Interviewer: What is the target?

Designer: A surface-adhesin E family protein from Burkholderia gladioli, possibly just one domain of it. The binder is a 65-residue minibinder with three helices.

Interviewer: Here is the target sequence: MDLSQRCAAFALMGLASTVASAANWQPVDTVEADGIHFFVDRASLVKNGPFTKVWVKANADRVQRYSTPDGPRFYHSAISQYLFKCGAGQVAIAQSVTYSDLDGGGTPIDNVKYPAPEHDLAETVPGSVGDGLLKFVCAR

And here is the starting design: MSAIEELVSKVKFEMPMVADEDDREKLEDELEELFEEIKKNPDGEEAKKLLKKLERRVFRLMRKN

Folding the sequences together gives this model.
């Protein structure tokens, strides 16, 4: 095997390493919501002290309506950064982006950032969507 | 952030966590009507009272699943 073949192989392995940050959407089987399917991006998971941040995708089978002071808006998917305090069973949202198509496709509709989400942490409601996400994300 | 804005933020965060789609749609209808009340009387006590009632209903509906 000549030197150029060995260099090419190492370069490809190096490039594969540099794309390790690609999204890794895992379906959440601990969540039951009518017509909305949740996925956790395991590649985005970051632990910082007692806190865990992770991006969550919600795909709706049908366009969903939500109310704003300026009238109703519509989305097909949402990609949100969740904050969990696993030891306390608590959840909050740090950011939420709504999209006009599935999988964060189409046009972004809203992008809401919460400046101090640790102040919004609340215990999950047993059996709720938030509880299912917490169980999935905080599992050992 | 005003007390009204805080209550609205709480309700909007919690609504997607209601599993039943018909319940979510009814809750969004109620919130839409509440925004009309808020326009009439910003920071009014009636709007706060209705928002607190709506939040309790959202919480109850989350437990229904």
């Amino acid at each position: 095997m000549d030197l150029s073949q060995r260099c090419a192989a190492f370069a490809l392995m190096g490039l594969a390493s540099t794309v390790a940050s690609a999204a890794n959407w895992q379906p959440v089987d601990t969540v039951e919501a009518d017509g909305i399917h949740f996925f956790v991006d395991r590649a985005s998971l970051v632990k910082n002290g007692p806190f865990t941040k992770v991006w969550v995708k919600a795909n709706a089978d049908r366009v969903q309506r939500y109310s704003t002071p300026d009238g109703p808006r519509f989305y097909h998917s949402a990609i949100s950064q969740y904050l969990f305090k696993c030891g306390a069973g608590q959840v909050a949202i740090a950011q939420s982006v709504t999209y006009s198509d599935l999988d964060g496709g189409g046009t972004p509709i809203d992008n809401v950032k919460y400046p101090a989400p640790e102040h919004d942490l609340a215990e999950t409601v047993p059996g709720s969507v938030g509880d299912g996400l917490l169980k999935f994300v905080c599992a050992r | 952030m005003s007390a009204i804005e805080e209550l609205v933020s709480k309700v909007k965060f919690e609504m997607p966590m209601v599993a039943d789609e018909d319940d979510r749609e009814k809750l969004e209808d109620e919130l839409e009507e509440l925004f009309e009340e808020i326009k009439k009387n910003p920071d009014g006590e009636e709007a706060k009272k209705l928002l607190k009632k709506l939040e309790r209903r959202v919480f109850r509906l989350m437990r229904k699943n």

Where does it sit?

Designer: Its second helix lies along the target's strand from Gln64 to Ser67, and the loop before that helix meets the target's Asp34. The first helix reaches the target's Ile93 and Val129, and the third rests on its Val125. All these structures are predicted, and each outcome comes from scoring a modelled interface, not from measurement.

Interviewer: Round one is A19M+F35Y. What do those residues touch?

Designer: The binder's Ala19, in the loop, forms a backbone-to-backbone hydrogen bond with the target's Asp34. Its Phe35, in helix two, lies against the target's Ser67, Thr68 and Pro69. The pair ranks far worse than the start, with no reliable placement on the target. Either mutation could be responsible.

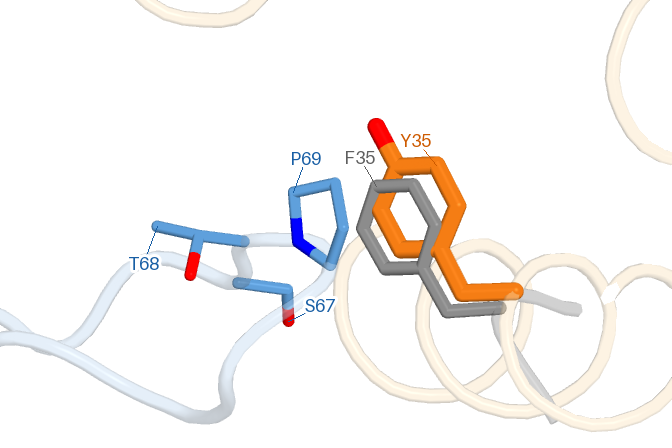
F35Y beside the target's Ser67, Thr68 and Pro69, with the variant overlaid on the earlier pose, the old side chain gray, the new one orange and target residues blue. In every panel, a dashed line is a polar contact in that particular model; the description keeps to bonds found in a majority of the models.

Interviewer: What about D29Q+L31F?

Designer: In helix two, Asp29 forms a salt bridge with the target's Arg65, and Leu31 touches the target's Ser67. This variant comes out behind in the prediction, and its position is uncertain. Glutamine gives up the charge pairing and phenylalanine adds bulk; either might matter.

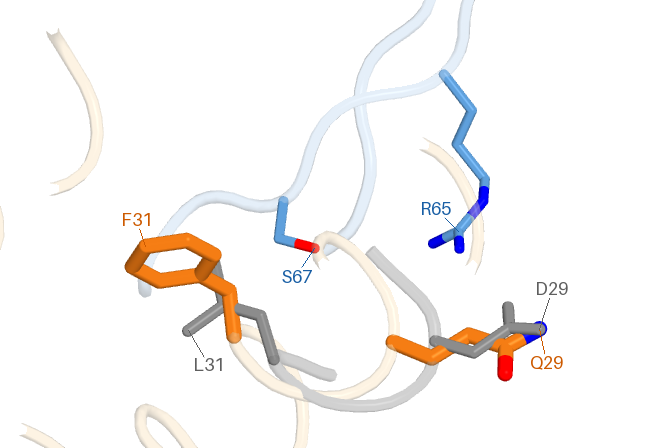
D29Q+L31F with the target's Arg65 and Ser67.

Interviewer: And K12A by itself?

Designer: The binder's Lys12 reaches from helix one to hydrogen-bond with the backbone of the target's Ser67. The mutation ranks lower, without a dependable pose. Alanine has neither the reach nor the amino group, so that bond probably helps seat the binder.

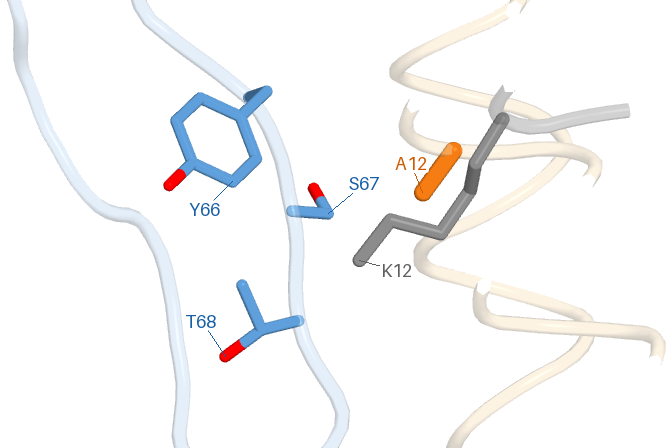
K12A near the target's Tyr66, Ser67 and Thr68.

Interviewer: How does A19G+E28M fare?

Designer: Ala19 makes the backbone bond to the target's Asp34. Glu28, in helix two, lies against the target's Tyr66 and hydrogen-bonds to both the backbone and side chain of its Ser67. The combination is predicted to be severely damaging, and no convincing complex emerges. Glycine may loosen the loop, while methionine cannot replace a carboxylate's hydrogen bonds.

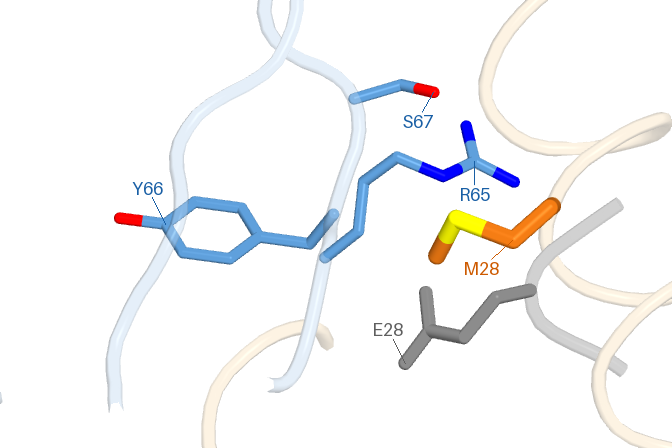
E28M against the target's Arg65, Tyr66 and Ser67.

Interviewer: Next comes R24S+E28D.

Designer: Alongside Glu28 and its bonds to the target's Ser67, this changes Arg24 in helix two. That arginine touches the target's Ile36 and hydrogen-bonds to its Gln64 and Asp34 backbone. The variant ranks much lower, with no settled pose. Both replacements are shorter and may fall short of their partners, even though aspartate keeps the charge.

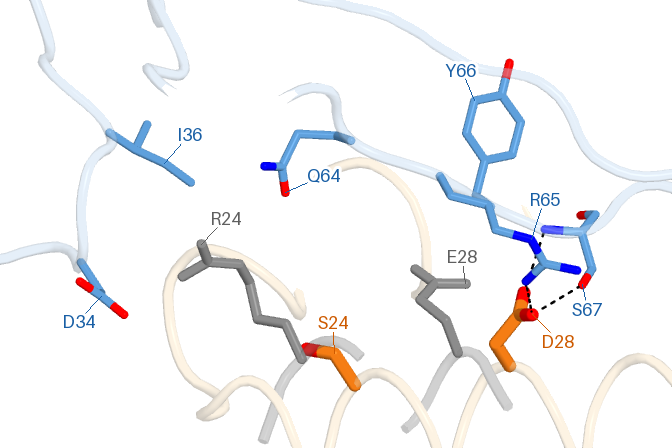
R24S+E28D with the target's Asp34, Ile36 and Gln64 through Ser67.

Interviewer: What happens with R24S+N65M?

Designer: Arg24 spans the target's Asp34, Ile36 and Gln64, whereas the binder's terminal Asn65 only grazes the target's Gly127. This one ranks worse and cannot be placed with confidence. Losing the well-connected arginine is the likelier cause, though it is not isolated.

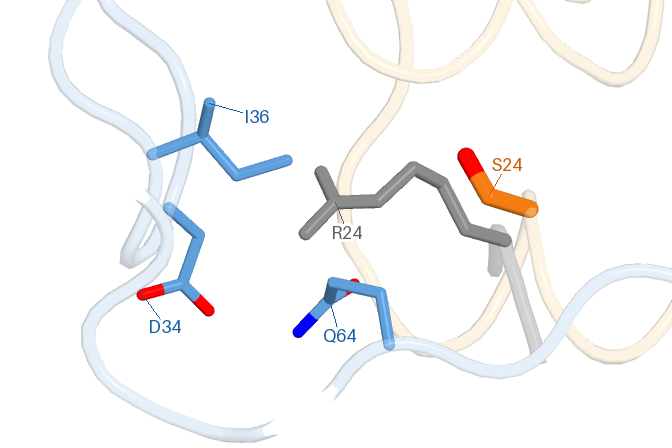
R24S near the target's Asp34, Ile36 and Gln64, with the variant overlaid on the earlier pose.

Interviewer: And D29Q+L31H?

Designer: Again the binder's Asp29 pairs with the target's Arg65, and its Leu31 meets the target's Ser67. The design comes out far behind in the prediction, with its docking unresolved. It does worse than the phenylalanine version, which suggests a polar ring suits position 31 even less. The shared glutamine's role stays unclear.

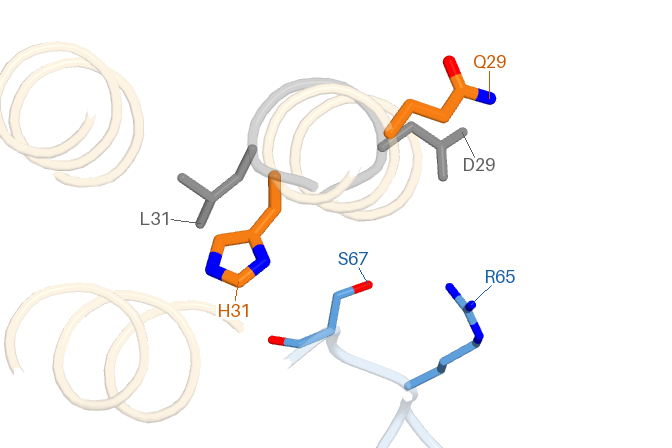
D29Q+L31H with the target's Arg65 and Ser67.

Interviewer: Round eight is A19K+E32D.

Designer: Ala19 holds the target's Asp34 through its backbone, and the binder's Glu32, in helix two, forms a salt bridge with the target's Arg65. The pair ranks higher and becomes the working design.

Lys19 keeps the backbone bond, touches the target's Ala33 and Ser128, and hydrogen-bonds to its Gly127 backbone. Asp32 keeps the salt bridge and adds a hydrogen bond to the target's Ser67. The binder's Phe13 also shifts from the target's Ala92 and Ile93 to its Tyr114. Linking two target loops through lysine plausibly helps, but so might the aspartate's extra bond.

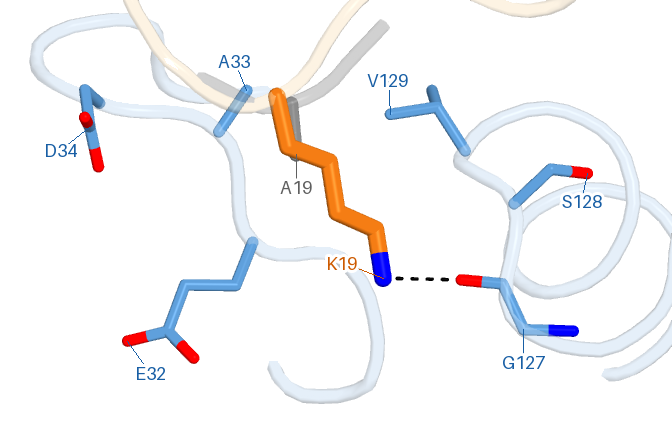
A19K among the target's Glu32, Ala33, Asp34, Gly127, Ser128 and Val129.

Interviewer: From that design, what does R24Y do?

Designer: It replaces the arginine that contacts the target's Asp34, Ile36 and Gln64. The mutation is predicted to be highly damaging, leaving no trustworthy pose. As a lone change, it shows that this position matters. Presumably tyrosine, like serine, cannot reproduce arginine's flexible reach and multiple hydrogen-bond donors.

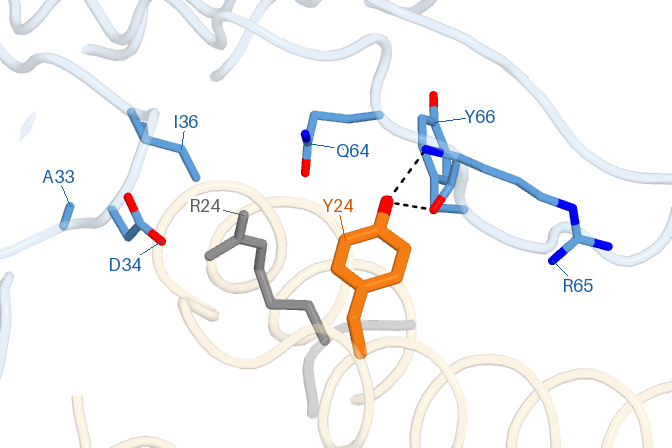
R24Y near the target's Asp34, Ile36 and Gln64.

Interviewer: And K19T?

Designer: The binder's Lys19 links the target's Ala33 and Asp34 with its Gly127 and Ser128. Threonine ranks far lower, and the placement becomes unreliable. It is probably too short to reach Gly127. But alanine is short too and gave a pose, so threonine's branching near the backbone may also strain the loop.

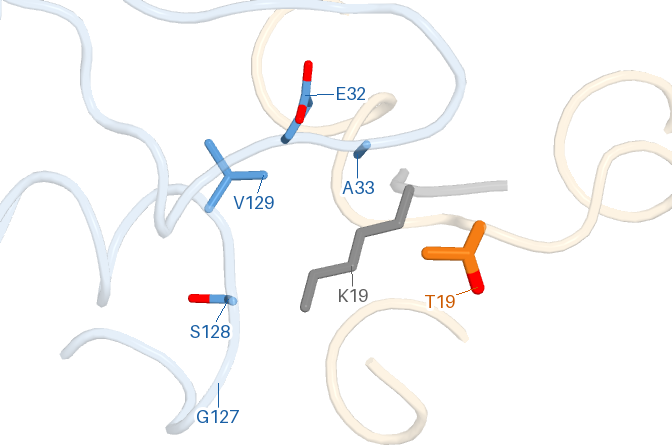
K19T near the target's Glu32, Ala33, Gly127 and Ser128.

Interviewer: What about K39A?

Designer: Lys39, late in helix two, just brushes the target's Pro69. The variant comes out behind in the prediction. Ala39 makes no lasting target contact, while the binder's Phe13 regains the target's Ile93. Those small changes do not really explain the drop.

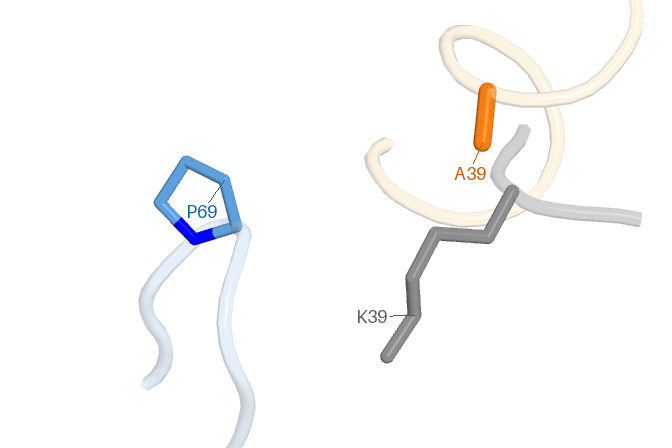
K39A beside the target's Pro69.

Interviewer: Then there is F13Q+F35E.

Designer: Phe13, in helix one, rests on the target's Tyr114, and Phe35 covers the target's Ser67 through Pro69. This ranks far worse, with no credible docking. Both rings disappear together, so the cause is uncertain, though a charged glutamate seems a poor partner for proline's nonpolar ring.

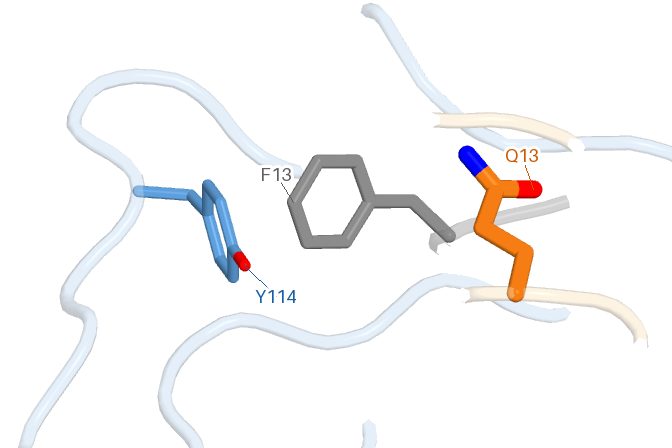
F13Q by the target's Tyr114, with the variant overlaid on the earlier pose.

Interviewer: Where does R24Y+E25K land?

Designer: Arg24 engages the target's Asp34, Ile36 and Gln64, and the neighbouring Glu25 makes a backbone hydrogen bond to the target's Arg65. The pair comes out far behind in the prediction, with no clear pose. R24Y alone already does that, so this says little about the lysine, beyond that it offers no rescue.

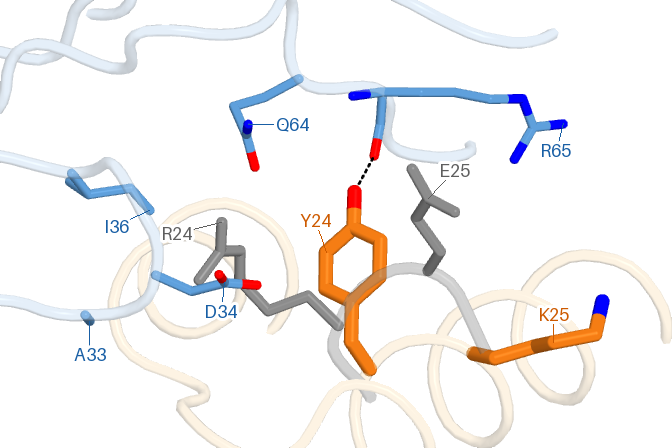
R24Y+E25K near the target's Asp34, Ile36, Gln64 and Arg65.

Interviewer: How about S9L+F35Y?

Designer: Ser9, in helix one, has no consistent target contact, and Phe35 lies over the target's Ser67, Thr68 and Pro69. Together the mutations are predicted to be advantageous, and both carry forward.

Leu9 now meets the target's Tyr114, Tyr35 keeps the old ring's contacts, and the binder's Phe13 picks up the target's Ala92 and Ile93. Leucine against an aromatic ring is a plausible source of the gain, though neither mutation is isolated. Since tyrosine fits here, A19M looks the likelier problem in round one.

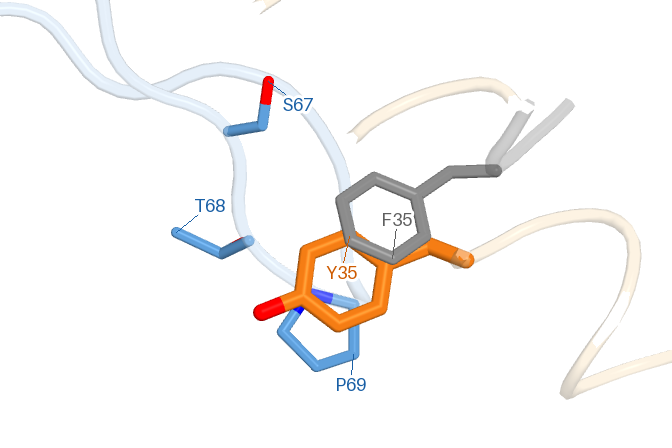
F35Y against the target's Ser67, Thr68 and Pro69.

Interviewer: What does K12T+F13L do?

Designer: Lys12 bonds to the backbone of the target's Ser67, and Phe13 now sits among the target's Tyr82, Ala92, Ile93 and Tyr114. The variant ranks much lower than the working design.

Thr12 merely skims the target's Tyr66, while Leu13 contacts its Ile93, Ser96, Val112 and Tyr114. Elsewhere, the binder's Met17 leaves the target's Gly130, and its Glu21 and Glu25 lose their hydrogen bonds to the target's Gln64 and Arg65. As with K12A, losing the lysine's bond may unseat the binder, though leucine could contribute.

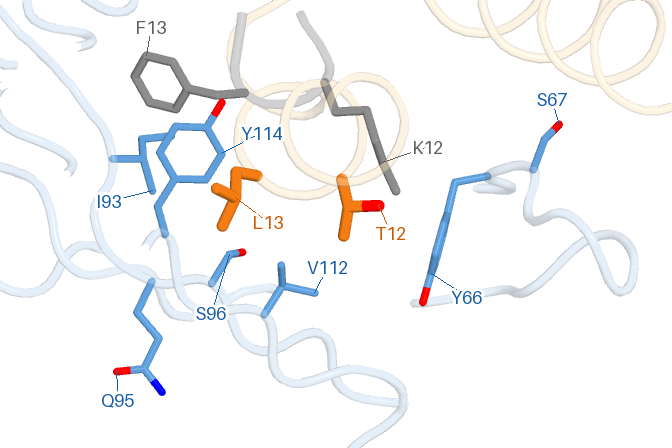
K12T+F13L near the target's Tyr66, Ser67, Ile93, Ser96, Val112 and Tyr114.

Interviewer: And M17L+Y35Q?

Designer: Met17, in helix one, nestles against the target's Val91, Val129 and Gly130, and Tyr35 covers its Ser67 through Pro69. The prediction puts this far behind, without a reliable complex. Branched leucine may fit less well than flexible methionine, and glutamine removes the ring at 35. Their effects cannot be separated.

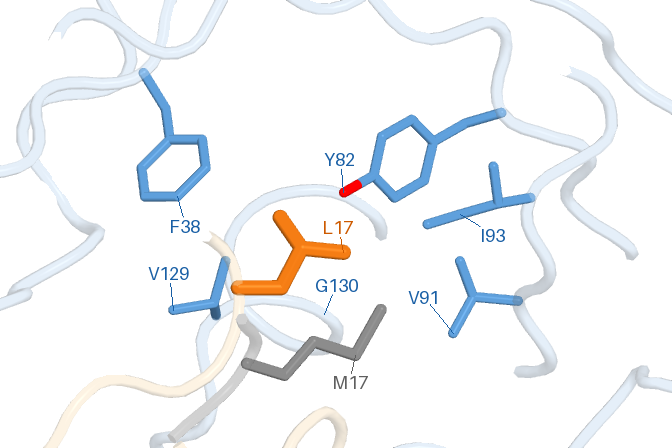
M17L near the target's Tyr82, Val91, Ile93, Val129 and Gly130.

Interviewer: What about F13N alone?

Designer: It replaces the ring lying among the target's Tyr82, Ala92, Ile93 and Tyr114. The mutation ranks better and joins the working design.

Asn13 still touches the target's Ile93 and Tyr114 and adds a hydrogen bond to the Ile93 backbone. The binder's Pro16 and Met17 also reach Ile93, although Met17 loses the target's Gly130. The small amide probably satisfies an exposed strand backbone while letting its neighbours settle closer. So the ring is dispensable here, which casts more suspicion on F35E in round twelve.

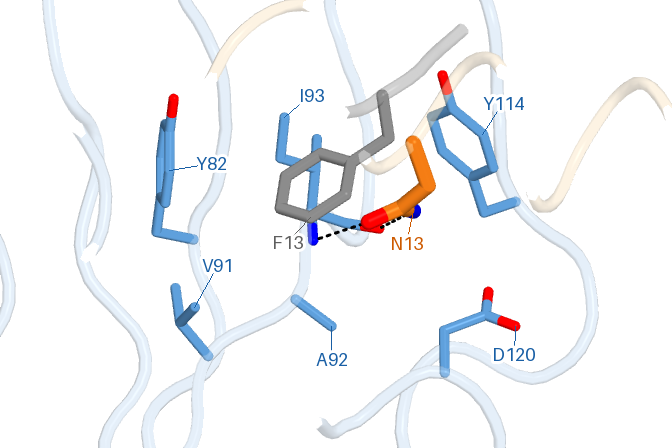
F13N among the target's Tyr82, Val91, Ala92, Ile93, Tyr114 and Asp120.

Interviewer: Which design is best overall?

Designer: That one, carrying S9L+F13N+A19K+E32D+F35Y. It ranks far better than the start, and its predicted interface is confident.

Its sequence is: MSAIEELVLKVKNEMPMVKDEDDREKLEDELDELYEEIKKNPDGEEAKKLLKKLERRVFRLMRKN

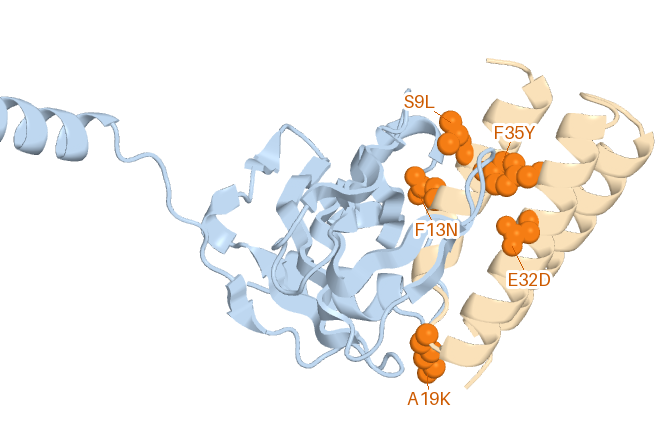
The final complex, with the target pale blue, the binder pale orange and side chains that differ from the start as orange spheres.

Interviewer: So what does this target want from a binder?

Designer: The predictions favor long polar side chains that reach the target's backbone: the binder's Lys12 and Glu28 to Ser67, Arg24 to Asp34, and Lys19 to Gly127. They also favor a small amide at 13 for the target's Ile93, and acids at 29 and 32 facing its Arg65. Nonpolar contact surrounds these, with Leu9 on the target's Tyr114, Met17 by its Val91, an aromatic ring at 35 over its Pro69, and helix three on its Val125.

Single mutations argue against shortening Lys12 or Lys39, or placing threonine at 19 or tyrosine at 24. Paired mutations suggest, less firmly, avoiding changes to Met17 or Glu28, a ring at 31, or a nonaromatic polar residue at 35.